# Designing a minibinder for an HMG box protein from Glomeraceae

The starting design is a helical minibinder of 65 residues, and the model finds no reliable way to seat it on its target, an HMG box domain-containing protein from Glomeraceae. All structures and binding effects described here come from computation, and none has been measured in the laboratory.

Target sequence: MDFSQEVEEIRQDIANGPPLFPPPINDPNDITLRFKQKTCRRKKCITGYGLLKFFILNQTRARNNLVINKIARDLWVTTTRHNRMAYINLSNQINNIRLEKFGI

Starting binder sequence: HPITVDEFWDLAVSIVENGATPSDVEFKTRAFLELERRLEAEGDAEELDILRFIFEDFIEAVENQ

Predicted structure:
């Protein structure tokens, strides 16, 4: 595996895509529909970090989740509290929709 | 020797790069459980969430080798 090449590929894909801060999709209903289509086996509550990782996965051609997780963590710890709260609040709205519609 | 989440991640990458054995997976699972227990005791919910994602991704990477 060549993780250095994958890191560069993912960073380029992020730079060429929509900004991750603020969240590129801010309608929790739209996100809920997309999440069901791509990750249908998750039963856990979605977290702000998990949502950031989800957006990165959708913006990159890369398939190595360990490398994607590294980039997601670096972004999460270096961004502002305001940006983290935007993701956390959005994840809470998604979780409320999932609870109301699906009981999960 | 207690490890950090960053050290846990670095080791996970190294194991996958070199080809994970069943012994590597067992060792990493024990390290995960110890680190999880520590973060729970410290009340570090955000780091705990990140650790859980790292471990899930490690297991998936091993399964796809």
């Amino acid at each position: 595996m060549d993780f250095s090449q994958e890191v560069e590929e993912i960073r380029q894909d992020i730079a060429n895509g929509p900004p991750l801060f603020p969240p590129p999709i801010n309608d929790p209903n739209d996100i809920t529909l997309r999440f069901k289509q791509k990750t249908c086996r998750r039963k856990k509550c979605i977290t702000g970090y998990g949502l950031l990782k989800f957006f990165i996965l959708n913006q990159t051609r890369a398939r190595n989740n360990l490398v994607i997780n590294k980039i997601a963590r670096d972004l999460w710890v270096t961004t502002t509290r305001h940006n983290r709260m935007a993701y956390i609040n959005l994840s809470n709205q998604i979780n409320n929709i999932r609870l109301e519609k699906f009981g999960i | 020797h207690p490890i950090t989440v960053d050290e846990f991640w670095d080791l996970a990458v190294s194991i996958v790069e070199n080809g994970a054995t069943p012994s590597d997976v067992e060792f990493k699972t024990r390290a995960f459980l110890e680190l999880e227990r520590r973060l729970e005791a410290e009340g570090d919910a955000e780091e705990l969430d990140i650790l859980r994602f790292i471990f899930e991704d490690f297991i998936e990477a091993v399964e796809n080798q």

Every substitution is made in the binder. Each mutant is built from and compared with the reference, the best design up to that point.

## Glu17→Asp, Glu46→Gln and Asp49→Glu

This triple mutant is a poorer predicted binder than the starting design. It shortens an acidic side chain in helix 1, and in helix 3 it neutralizes one and lengthens another. All three positions stay polar, and neither design docks convincingly, so contacts cannot explain the difference.

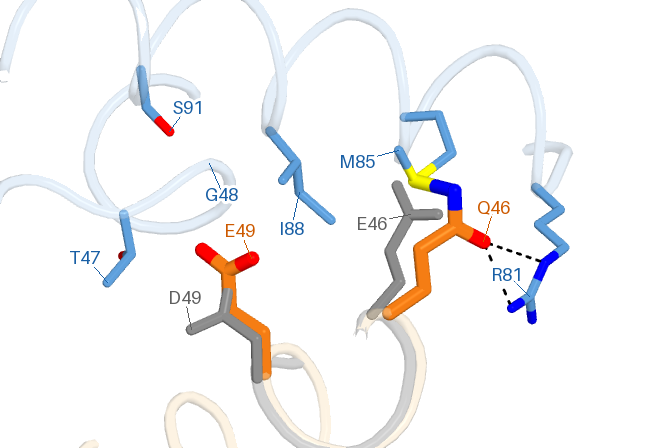
Asp49→Glu and Glu46→Gln near target Thr47, Gly48, Arg81, Met85, Ile88 and Ser91, with the old binder overlaid on the new pose, old side chains in gray, new ones in orange and target residues in blue. Dashes in these pictures mark polar contacts in a single prediction; the text goes by what most predictions agree on, which may be fewer bonds.

## Asp49→Leu

Asp49→Leu is predicted to be deleterious. Leucine replaces a carboxylate in helix 3 with a branched hydrocarbon that could pack against a nonpolar surface, but the binder's placement remains too uncertain to identify any partner.

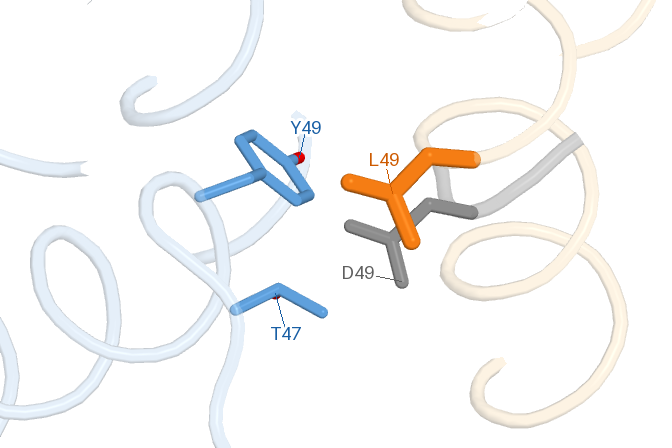
Asp49→Leu with target Thr47 and Tyr49.

## Asp6→Lys

Reversing the charge at position 6, in helix 1, gives a poorer predicted binder. There is no dependable pose before or after. The target has many lysines and arginines, so added positive charge may be unwelcome, though this is an inference from sequence alone.

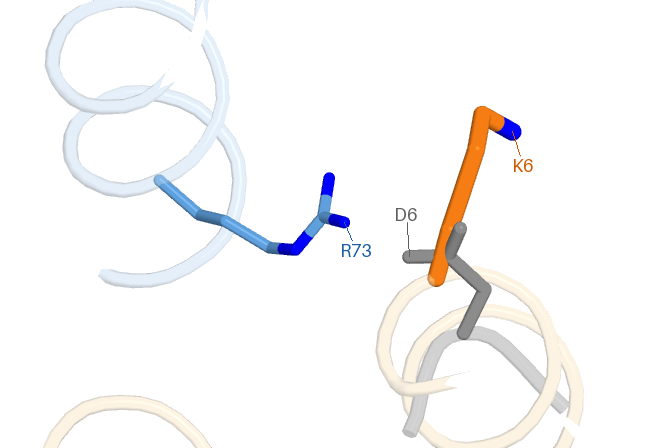
Asp6→Lys with target Arg73.

## Asp49→Asn

The Asp49→Asn mutant is also a poorer predicted binder. Asparagine keeps roughly the shape of aspartate while dropping its charge. With docking still unresolved, no particular contact can be blamed, and the starting design remains the reference.

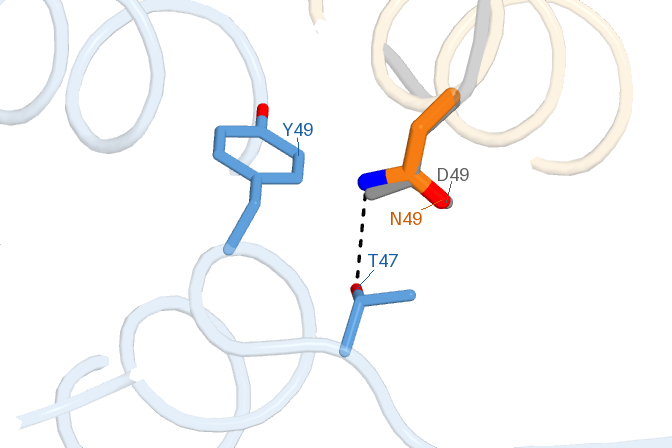
Asp49→Asn with target Thr47 and Tyr49.

## Val13→Gln, Glu46→Ile and Ile54→His

Together these substitutions are predicted to be beneficial, and the binder now takes up a defined position. Ile46, in helix 3, rests against target Val77 and Arg84, with a backbone hydrogen bond to target Trp76. His54, further along that helix, only grazes target Tyr49, while Gln13 in helix 1 has no consistent partner.

Isoleucine plausibly suits a site formed by a valine and the hydrocarbon stretch of an arginine better than glutamate does. The substitutions arrive together, however, so this mutant cannot apportion the credit. All three are carried into the new reference.

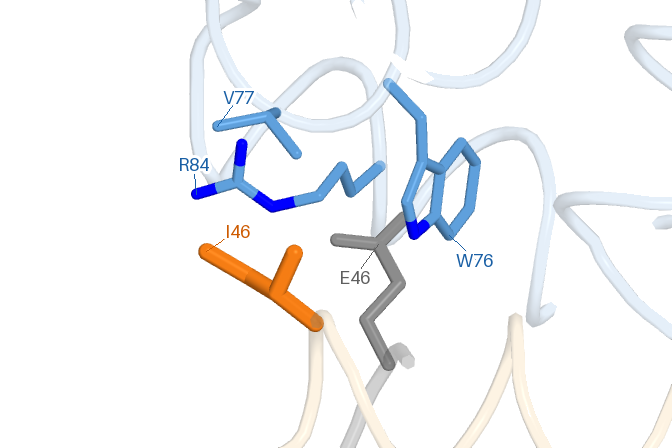
Glu46→Ile with target Trp76, Val77 and Arg84, the old binder overlaid on the new pose.

## Asp57→Lys

Asp57→Lys yields a poorer predicted binder. In the reference, this helix 3 aspartate lies at the edge of contact with Lys44 in a target loop. The mutant no longer docks reliably, perhaps because it puts one positive charge beside another.

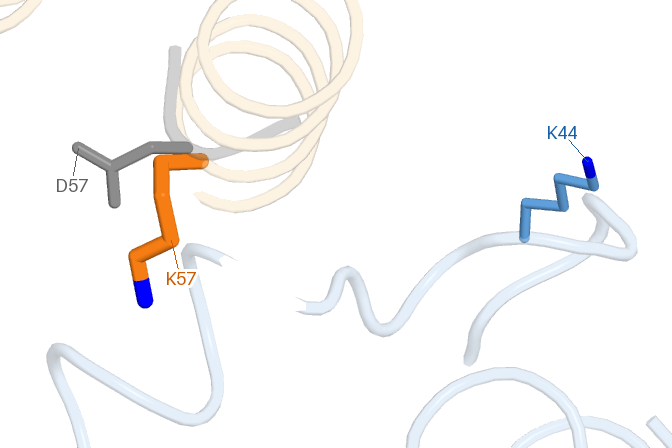
Asp57→Lys with target Lys44.

## Ile46→His

Histidine at position 46 is predicted to be strongly deleterious. The isoleucine's packing on target Val77 and Arg84 and the backbone hydrogen bond to target Trp76 give way to an uncertain pose. Since nothing else is changed, the result points to this side chain's importance. A flat, polar ring is probably a poor replacement for branched hydrocarbon here.

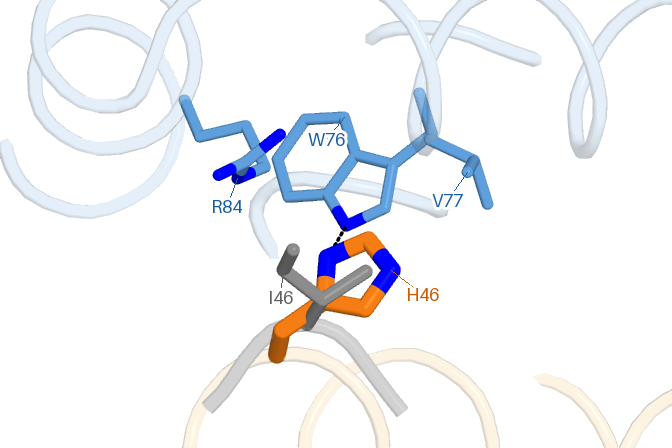
Ile46→His with target Trp76, Val77 and Arg84.

## Ile46→Gln, Glu47→Asn and Glu60→Asp

This combination is a much poorer predicted binder, with no settled placement on the target. It alters three interacting residues of helix 3. Ile46 becomes polar, Glu47 loses the charge behind its salt bridge to target Arg73, and Glu60, which pairs with target Lys44, is shortened. Any of these could contribute, though the outcome agrees with a preference for a nonpolar residue at position 46.

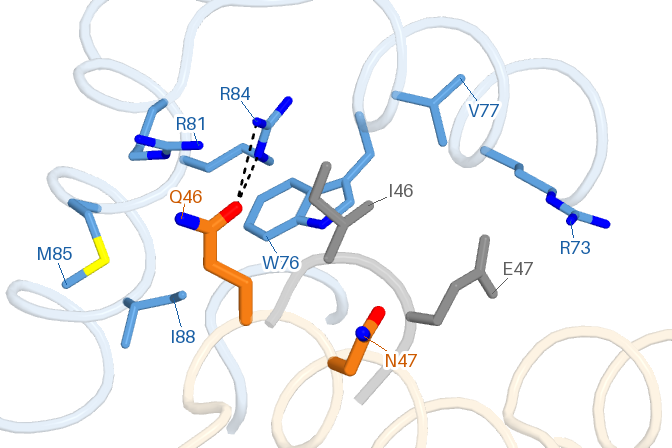
Ile46→Gln and Glu47→Asn with target Arg73, Trp76, Val77, Arg81, Arg84, Met85 and Ile88.

## Phe8→Tyr, Trp9→Ile and Glu60→Lys

The joint effect of these substitutions is predicted to be deleterious. Positions 8 and 9 in helix 1 make no lasting target contact in either design. At position 60, the salt bridge to target Lys44 disappears and the lysine finds no replacement partner. The binder shifts, bringing its Glu56 against target Arg42. Charge reversal beside a basic loop is a reasonable suspect, but effects of the helix 1 changes cannot be excluded.

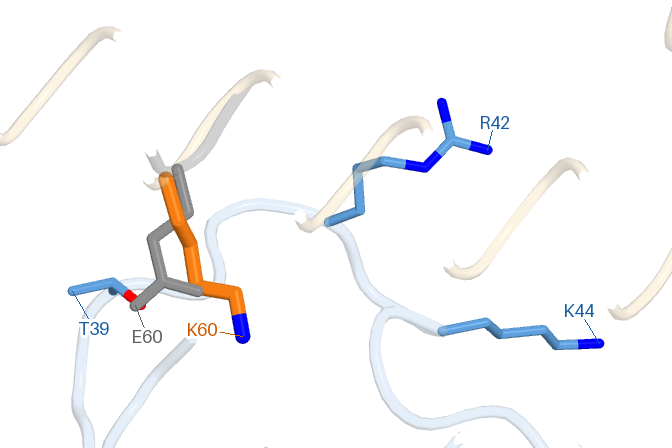
Glu60→Lys with target Thr39, Arg42 and Lys44.

## Phe53→His

Phe53→His makes a better predicted binder. The phenylalanine in helix 3 lies against target Thr47, Tyr49, Gly50 and Lys53. Histidine keeps these neighbors and adds a hydrogen bond to the target's Lys53, as the pose adjusts. This partly polar site seems to suit a ring that can both pack and hydrogen-bond. His53 joins the reference.

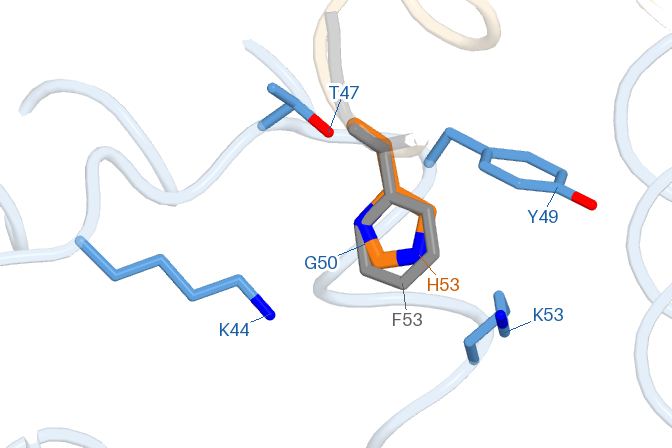
Phe53→His with target Lys44, Thr47, Tyr49, Gly50 and Lys53.

## Trp9→Leu

Replacing Trp9 with leucine is predicted to be deleterious. In the current pose the tryptophan extends from helix 1 to pack against target Asn69, whereas the smaller leucine maintains no target contact. Binder Asp49 gains packing against target Tyr49, but that apparently does not compensate for losing the broad indole ring.

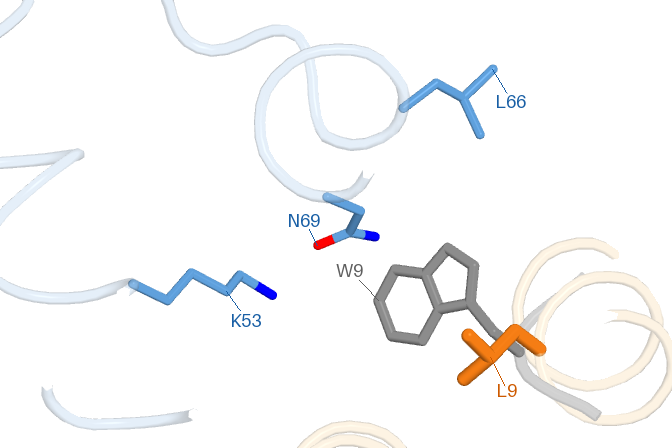
Trp9→Leu with target Lys53, Leu66 and Asn69.

## Val5→Tyr, Asp6→Ser and Glu47→Asp

These substitutions produce a far poorer predicted binder, whose placement is again uncertain. All three lie around target Arg73. In the reference, Val5 brushes it, Asp6 packs against it and forms a salt bridge, and Glu47 makes a salt bridge from helix 3. The mutant adds bulk, removes a charge and shortens the remaining carboxylate's reach. Disruption around this arginine is a likely cause, although no single substitution is isolated.

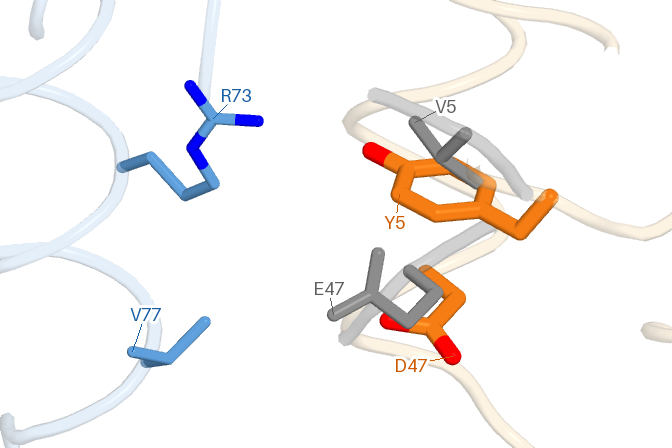
Glu47→Asp and Val5→Tyr with target Arg73 and Val77.

## Lys28→Gln

Lys28→Gln is predicted to be strongly beneficial. Position 28 lies in helix 2, and neither residue holds a contact with the target. Elsewhere, binder Trp9 extends its packing to target Asn65 and Leu66. Meanwhile, binder Asp49 loses a hydrogen bond to target Thr47, and binder Asp57 and Glu60 lose salt bridges to target Lys44.

These contacts do not readily explain so large a gain. Removing a positive charge may ease the approach to a basic target, or glutamine may subtly alter how the binder's helices settle. The mutant becomes the reference.

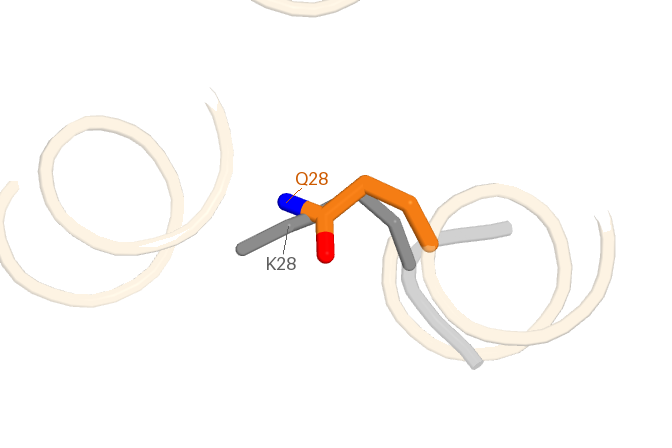
Lys28→Gln, with no target residue near enough to be drawn.

## Trp9→Leu in the Gln28 background

In this background, Trp9→Leu gives a much poorer predicted binder. The tryptophan now spans target Asn65, Leu66 and Asn69, and leucine keeps none of that packing. Binder Asp49 moves off target Ile88, hydrogen-bonding to target Thr47 and packing on target Tyr49, while binder His54 settles against target Asn69. The penalty is larger than before, consistent with the tryptophan having more contact to lose.

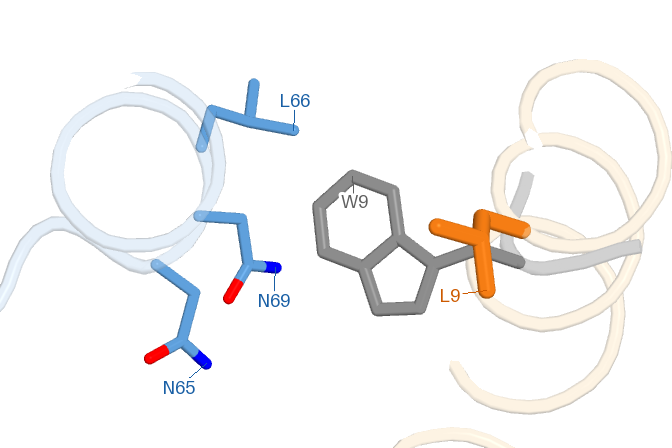
Trp9→Leu with target Asn65, Leu66 and Asn69.

## Gln13→Leu

Leucine at position 13 is predicted to be strongly deleterious. The glutamine in helix 1 just skims target Asn65, whereas leucine packs against target Phe3, Leu66 and Val67, and the binder moves. Binder Val16 reaches target Leu66, and Trp9 leaves target Asn65 and Leu66 while gaining target Lys70 and Arg73. The backbone hydrogen bond between binder Ile46 and target Trp76 is lost. The new hydrophobic contacts appear to draw the binder out of a more favorable arrangement.

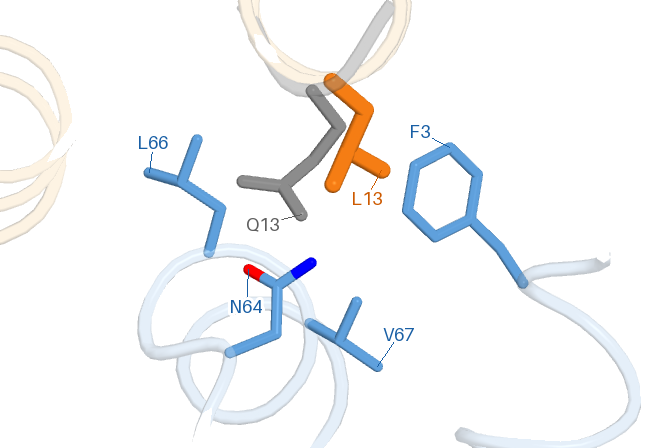
Gln13→Leu with target Phe3, Asn64, Leu66 and Val67, the old binder overlaid on the new pose.

## His54→Ile

Restoring the original isoleucine at position 54 gives a poorer predicted binder. Histidine only lightly touches target Tyr49 and Asn69, while isoleucine packs on that asparagine and the pose shifts. Binder Val5 gains packing on target Arg73, and binder Asp6 a salt bridge to target Lys70. Trp9 trades target Asn65 and Asn69 for target Phe3, and Ile46 loses its backbone hydrogen bond to target Trp76. As at position 13, closer local packing seems to come at the expense of the wider interface.

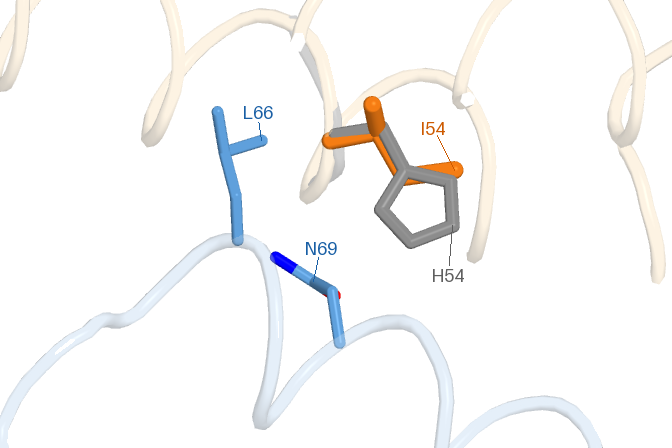
His54→Ile with target Leu66 and Asn69, the old binder overlaid on the new pose.

## The final design

The best design is the reference established by Lys28→Gln, which also carries Val13→Gln, Glu46→Ile, Phe53→His and Ile54→His. It is a far better predicted binder than the starting design, and its interface is modelled with confidence.

Final binder sequence: HPITVDEFWDLAQSIVENGATPSDVEFQTRAFLELERRLEAEGDAIELDILRHHFEDFIEAVENQ

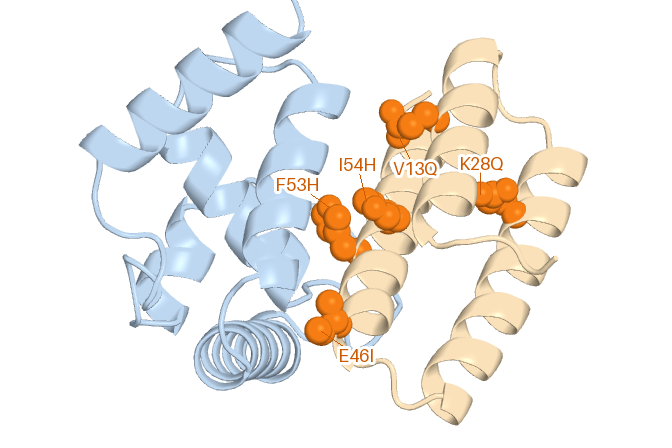
The whole final complex, with the target in pale blue, the binder in pale orange and side chains that differ from the start as orange spheres.

## What this target wants from a binder

The predictions favor an interface carried mainly by helix 3, with support from helix 1. Binder position 46 suits a branched nonpolar side chain against target Val77 and Arg84, and binder Ile50 adds packing on target Tyr49, Arg73 and Trp76. Position 53 favors histidine, which both packs and hydrogen-bonds to target Lys53. Position 9 favors tryptophan, broad enough to cover target Asn65, Leu66 and Asn69.

Acidic residues complement the target's positive charges. Binder Asp6 and Glu47 pair with target Arg73, Glu56 with target Arg42, and Glu60 with target Lys38, while binder Ile59 also packs on Arg42. Binder Asp49 hydrogen-bonds to the backbone of target Gly48 and Tyr49 and rests against target Trp76 and Ile88, although its replacements are tested only before a pose emerges.

The predictions disfavor lysine at binder positions 6, 28 and 57, and possibly 60, as well as polar residues at 46 and leucine at 9. They also favor keeping Gln13 and His54 at the margins of the interface, where leucine and isoleucine respectively add local packing but displace the binder and lower its predicted binding.